Scientist: The target is a bacterial phasin domain-containing protein, possibly just one domain of it: MTDAKKMAKQMIDFYKTTFDNSFSAMMMLQEQMERMSTMFWGQMTNLPDESKKALLEWTKNYKKGCEEFKKMMDDSFKKLETYFAEGEKPEKAKAV

The starting design is a 63-residue minibinder: SLPAMPRAPKRSFLEESLAGLRALRRVLVGMAEADGDTSDEEVEELKSIFDDIEALMEAARPQ

Modelled complex:
Amino acid sequence: MTDAKKMAKQMIDFYKTTFDNSFSAMMMLQEQMERMSTMFWGQMTNLPDESKKALLEWTKNYKKGCEEFKKMMDDSFKKLETYFAEGEKPEKAKAV
Amino acid sequence: SLPAMPRAPKRSFLEESLAGLRALRRVLVGMAEADGDTSDEEVEELKSIFDDIEALMEAARPQ
Repeated sequence: MTDAKKMAKQMIDFYKTTFDNSFSAMMMLQEQMERMSTMFWGQMTNLPDESKKALLEWTKNYKKGCEEFKKMMDDSFKKLETYFAEGEKPEKAKAV
Repeated sequence: SLPAMPRAPKRSFLEESLAGLRALRRVLVGMAEADGDTSDEEVEELKSIFDDIEALMEAARPQ
């Protein structure tokens, strides 16, 4: 049973690491697209500044929503990790 | 007005993440249910934690 609990922790860690890496990759791509868009807007003299402001506000709201989602997911996964930890167990020593 | 940008976490990201979470749930709840030292109350607690996580993912999906 101790081995099963240890395995469960490893499965949780693997899922969460994969989730975090995929989320970070998605956010990095979004930032690159935003950066490219603002560079193209700076070179296009015929596009209105109001459209550029709308784009920046939209991307700001999107990024804020994604960050809030990630924080709530992190908090919920901490409960899952705590369930299998059940206090100060020797096998839950820092894996850093 | 402007070129379309993603409005929320990518739908494919959320769908794949939810599928993986449900697979994790099946394995961990199955292990807890098979464990003679795990009470019914503890199994229900584990299920409730997964319910909360799945609800977060469902709330983030486009409607």

How does it sit?

Colleague: Two helices, joined by a loop, lie against a largely hydrophobic, helical surface. The first runs from target W41, W58 and Y62, past F19 and Y15, to A4. The second covers the target from Y83 back to F69. All structures and outcomes here come from a structural model, so they are plausible predictions that no measurement has verified.

Scientist: Call the best design so far the template. What does K10→R do, in the first helix?

Colleague: K10 rests against target M26. The mutant performs about like the template in silico, so lysine stays. Arginine keeps that contact and hydrogen-bonds to target Y62, but binder L14 leaves target F69. The gain and loss may cancel.

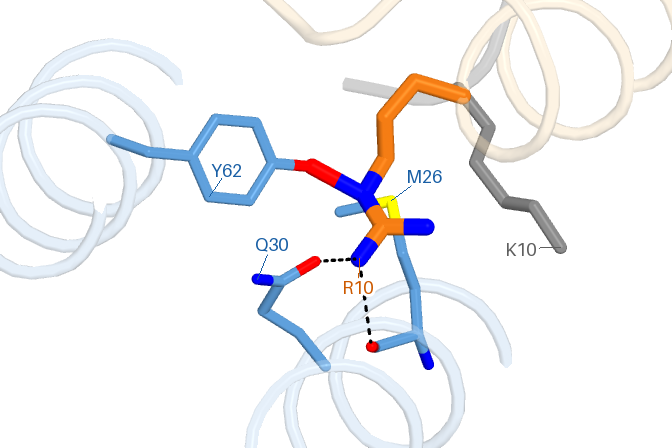
K10→R, with the old side chain in gray, the new one in orange, and target M26, Q30 and Y62 in blue. In every panel, a dashed line is a polar contact in that particular model; the discussion ignores those that don't recur across predictions.

Scientist: And L24→F, farther along that helix?

Colleague: L24 touches target M11 and Y15. This mutant is predicted to bind far more weakly and is dropped. The ring also reaches target I12, while binder L21 loses target F77, suggesting that the extra bulk disturbs the neighboring fit.

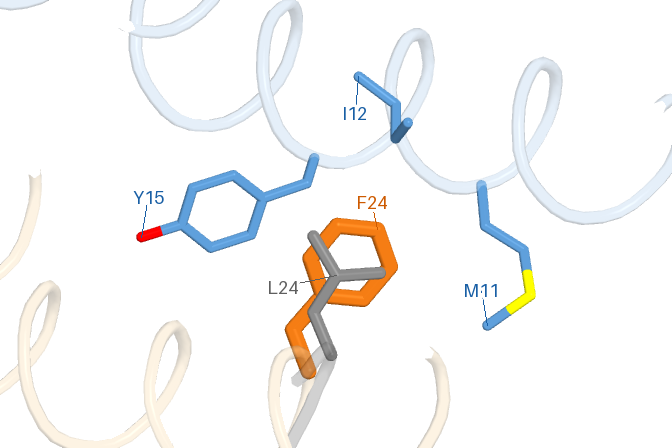
L24→F beside target M11, I12 and Y15.

Scientist: What about E42→D with L46→R, in the second helix?

Colleague: E42 has a backbone hydrogen bond with target Y83, and L46 lies against target Y83 and F84. The pair underperforms in silico and is not kept. Aspartate loses the bond and only grazes target E88, while arginine still meets both rings. A charge may suit that hydrophobic patch poorly, but either mutation could be responsible.

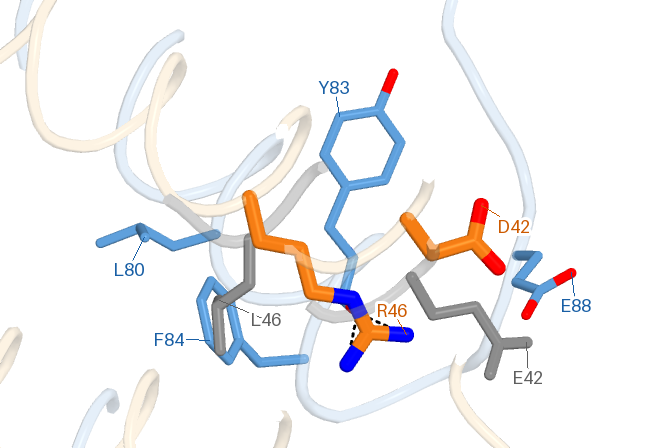
E42→D and L46→R with target L80, Y83, F84 and E88.

Scientist: Near the binder's N-terminus, how do L2→M and A8→P fare?

Colleague: L2 contacts target W41, and A8 has a backbone hydrogen bond with target Y62. Predicted binding is essentially unchanged, and the template stands. Methionine finds no stable partner, proline merely brushes the tyrosine, and binder M5 and P9 lose some packing. Those starting contacts seem dispensable.

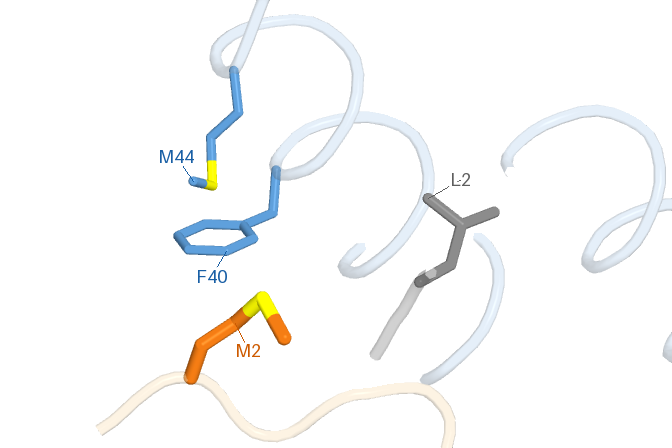
L2→M near target F40 and M44, with the old binder overlaid on the new pose.

Scientist: What if P9→L comes with F13→V?

Colleague: In the first helix, P9 touches target M26, C66 and F69, while F13 sits among target F19, S22, F23 and M26. The mutant comes out level in silico, so neither mutation is adopted. Both new side chains touch only target M26. Binder P6 gains target M33, so some rearrangement may compensate.

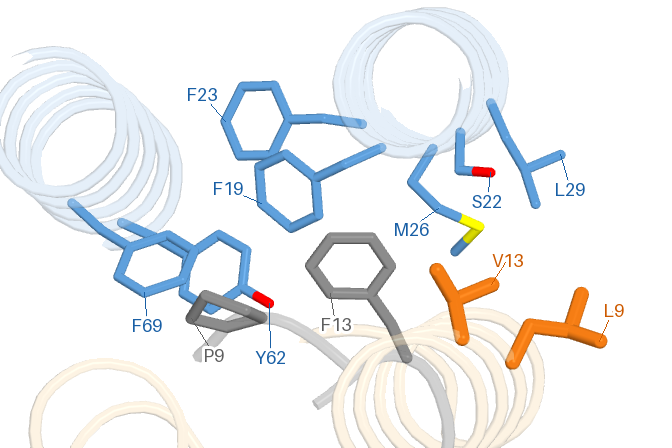
P9→L and F13→V with target F19, S22, F23, M26 and F69.

Scientist: How about L56→F, in the second helix?

Colleague: L56 lies on target M72 and M73. With phenylalanine the design is predicted to bind more weakly, so leucine remains. The ring keeps both methionines and adds target F69, so the contacts don't explain the decline.

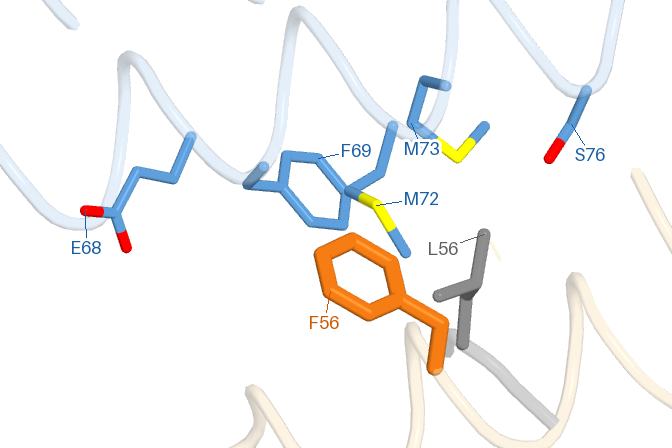
L56→F beside target F69, M72 and M73.

Scientist: And P9→Q together with S17→H?

Colleague: P9 starts on target M26, C66 and F69. S17, also in the first helix, touches target F19 and has a backbone hydrogen bond with target Y15. This mutant outperforms the template in silico and replaces it. Histidine keeps serine's contacts, reaches target T18 and hydrogen-bonds to target S22. Glutamine moves to target L29, while binder P3 meets target W58, and binder P6 and K10 engage target Y62. Histidine may fill space that serine left open, though the rearranged N-terminus could matter as much.

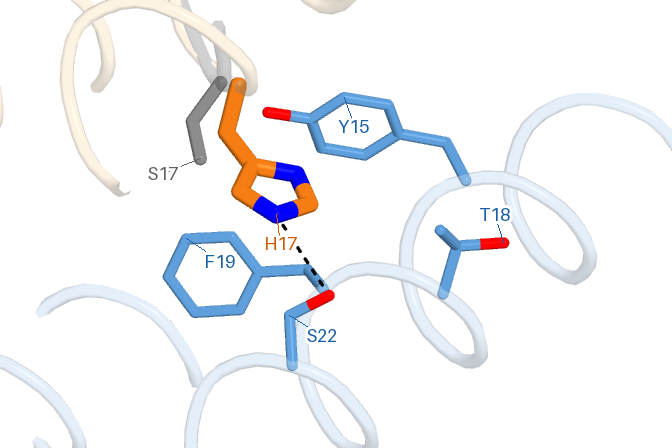
S17→H with target Y15, T18, F19 and S22.

Scientist: What does T38→I do in the loop?

Colleague: T38 only skims target Y83. The mutant underperforms by a wide margin in silico and is discarded. Isoleucine makes the same faint contact, so the interface offers no explanation. Perhaps the threonine hydroxyl helps shape the loop between the helices.

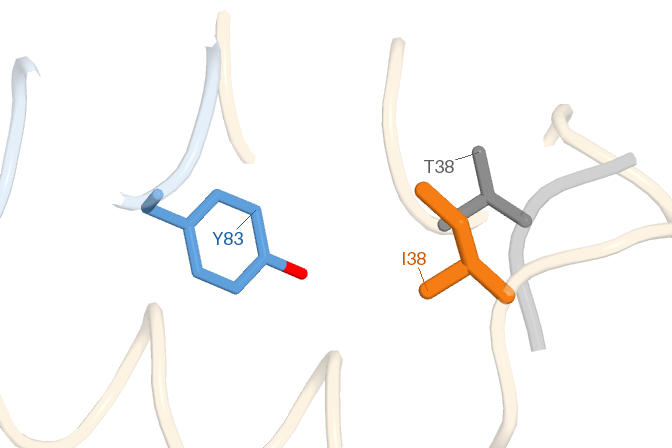
T38→I near target Y83.

Scientist: How do F13→I and M57→V do, one in each helix?

Colleague: F13 occupies its patch of target F19, S22, F23 and M26, and M57 touches target F69 and M73. The mutant is predicted to bind more weakly, leaving the template in place. Isoleucine retains only target M26, valine only target M73, and binder P6 loses contacts too. The smaller side chains probably fill the interface less well. Since valine at 13 is tolerated in a different background, I wouldn't blame that position alone.

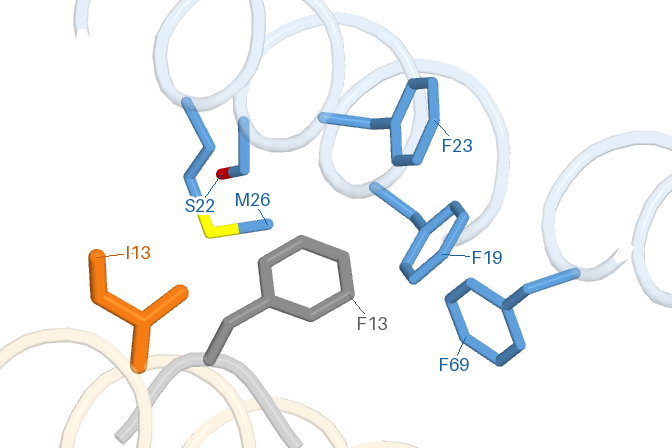
F13→I among target F19, S22, F23 and M26.

Scientist: And L21→I, midway along the first helix?

Colleague: L21 bridges target Y15 and F77. There is no appreciable change in silico, and leucine is retained. Isoleucine touches the same rings, so either similarly sized hydrophobic side chain appears to serve.

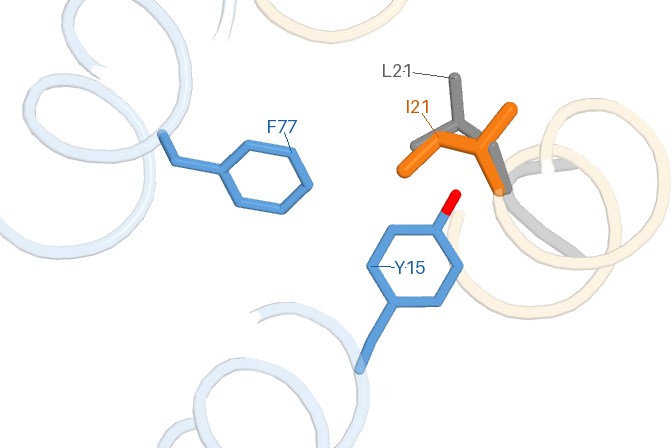
L21→I with target Y15 and F77.

Scientist: What happens with L56→K?

Colleague: This is the leucine on target M72 and M73. The mutant is predicted to bind about as tightly as the template, which stays. Lysine keeps target M72 and hydrogen-bonds to target S76, as binder D52 now does. Polar contacts may make up for the lost packing.

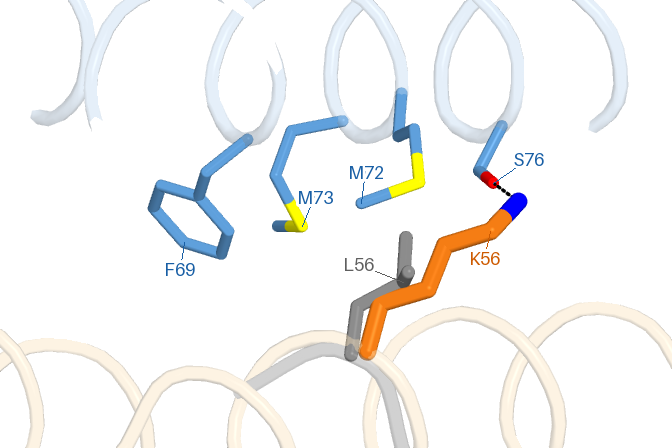
L56→K beside target M72, M73 and S76.

Scientist: And F50→A, in the same helix?

Colleague: F50 leans on target L80. Alanine underperforms severely in silico and is not carried forward. The binder can no longer be placed reliably, so its contacts are unknown. The ring may support the binder's own fold as well as the interface.

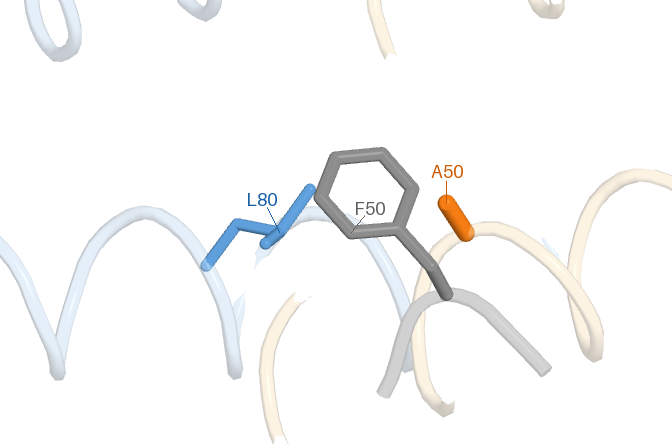
F50→A near target L80.

Scientist: What about F13→Q with L46→M?

Colleague: F13 contacts target F19, S22, F23 and M26, and L46 contacts target Y83 and F84. This mutant is predicted to bind much more weakly, and both mutations are dropped. Methionine preserves leucine's contacts, whereas glutamine holds nothing steadily, and binder M5 and P6 lose packing. That points to a polar residue being poorly suited to position 13, although the pair doesn't isolate it.

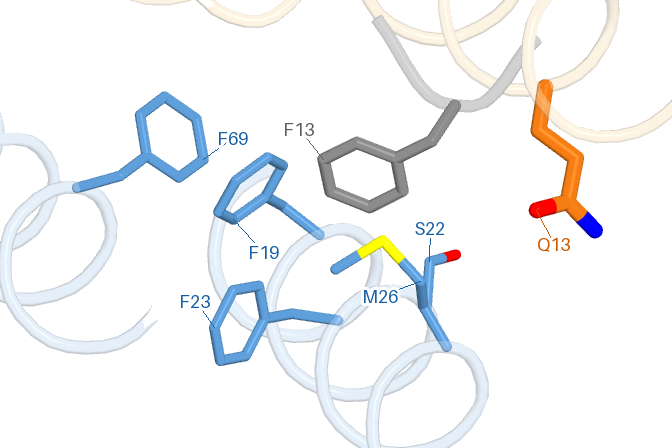
F13→Q with target F19, S22, F23 and M26.

Scientist: How does A60→E fare, near the binder's C-terminus?

Colleague: A60 touches target F69. Glutamate outperforms it in silico and joins the template. It touches the same ring, so no new partner accounts for the gain. Its longer side chain might cover the ring better while leaving the charge in water.

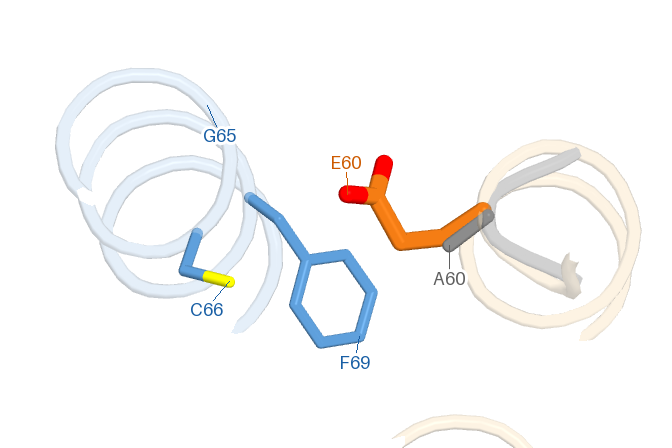
A60→E beside target G65, C66 and F69.

Scientist: Back in the first helix, what does L28→Y do?

Colleague: L28 fits among target A8, I12 and F84. The mutant underperforms in silico, so leucine stays. Tyrosine adds target M11 and a hydrogen bond to the backbone of target A8, but binder V27 loses target M11 and binder L21 loses target F77. As at position 24, a ring may displace its neighbors.

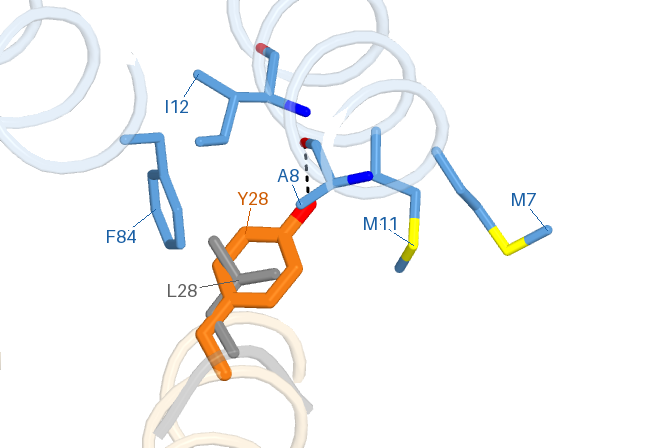
L28→Y among target A8, M11, I12 and F84.

Scientist: And T38→S?

Colleague: That is the loop threonine with its glancing contact to target Y83. Predicted binding holds steady, and the template is unchanged. Serine grazes the same tyrosine, which binder E42 now lies against. Set beside isoleucine, this suggests that the loop prefers a small hydroxyl-bearing residue.

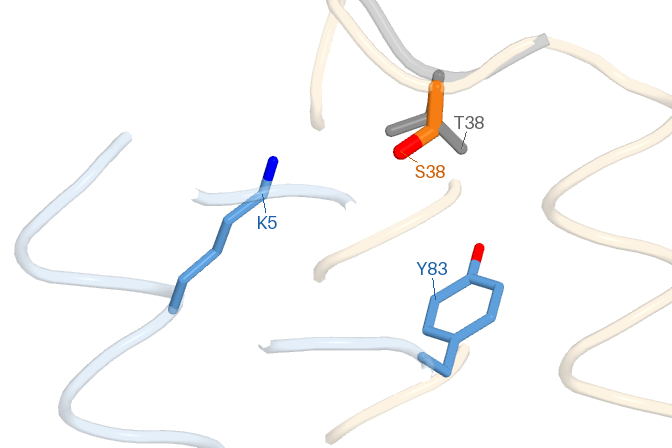
T38→S with target K5 and Y83.

Scientist: What about I53→R combined with L56→F?

Colleague: In the second helix, I53 nestles against target M73, S76 and F77, beside binder L56 on target M72 and M73. The mutant is predicted to bind far more weakly and is set aside. No trustworthy arrangement of the complex emerges. L56→F alone does less harm on an earlier template, so burying arginine's charge probably adds to the damage.

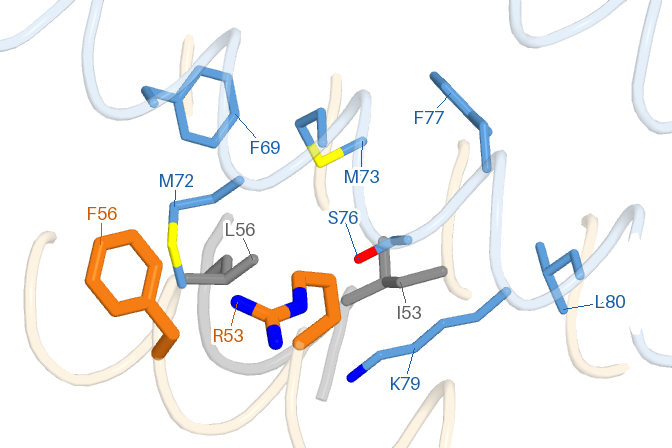
I53→R and L56→F with target M72, M73, S76 and F77.

Scientist: And P6→F, early in the first helix?

Colleague: In this template P6 touches target Q30, M33, W58 and Y62, with a backbone hydrogen bond to that tyrosine. The mutant is predicted to bind more tightly and becomes the template. Phenylalanine keeps those partners, and the backbone bond switches to target Q30. Binder L2 and Q9 gain target M33, and Q9 also hydrogen-bonds to target Q30. The ring probably fills this partly aromatic site better and helps settle its neighbors.

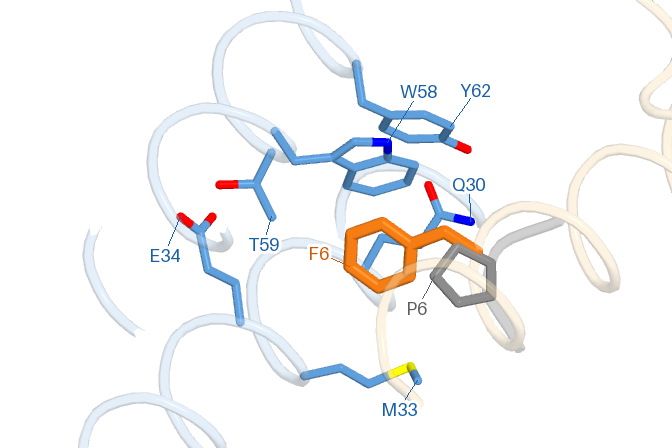
P6→F among target Q30, M33, W58 and Y62.

Scientist: Which design is best overall?

Colleague: The one carrying P6→F, P9→Q, S17→H and A60→E: SLPAMFRAQKRSFLEEHLAGLRALRRVLVGMAEADGDTSDEEVEELKSIFDDIEALMEAERPQ

It far outperforms the starting design in silico, and its interface is predicted with confidence.

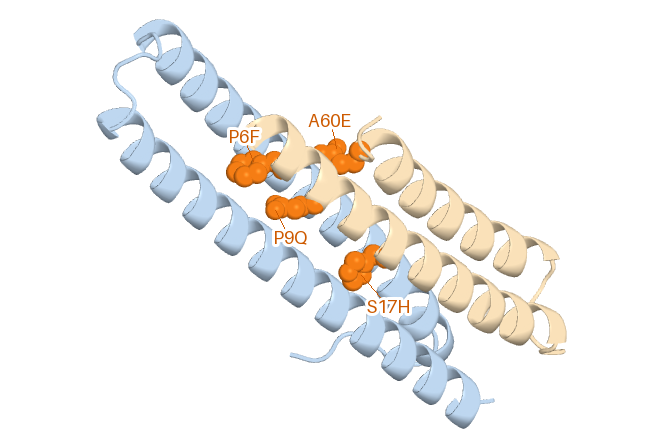
The whole final complex, with the target in pale blue, the binder in pale orange and the side chains that differ from the start as orange spheres.

Scientist: So what does this target want from a binder?

Colleague: The predictions favor a long hydrophobic face across both helices. On the first, they favor phenylalanine at 6 against target W58 and Y62, and a hydrophobic residue at 13, where phenylalanine reaches target F19 and F23. Glutamine at 9 and histidine at 17 are favored as a pair. Binder positions 21, 24 and 28 suit leucine-sized side chains along the stretch from target A8 to Y15.

On the second helix, they favor keeping binder F50 on target L80, and probably hydrophobic L46, I53 and M57, though these change only in paired mutants. Glutamate suits position 60, position 56 accepts leucine or lysine, and loop position 38 accepts threonine or serine.

They argue against aromatic rings at binder positions 24, 28 and 56, alanine at 50 and isoleucine at 38. Less certainly, they disfavor arginine at 46 or 53 and glutamine at 13. An added contact or hydrogen bond is no guarantee of tighter predicted binding, especially when neighboring residues lose their own packing.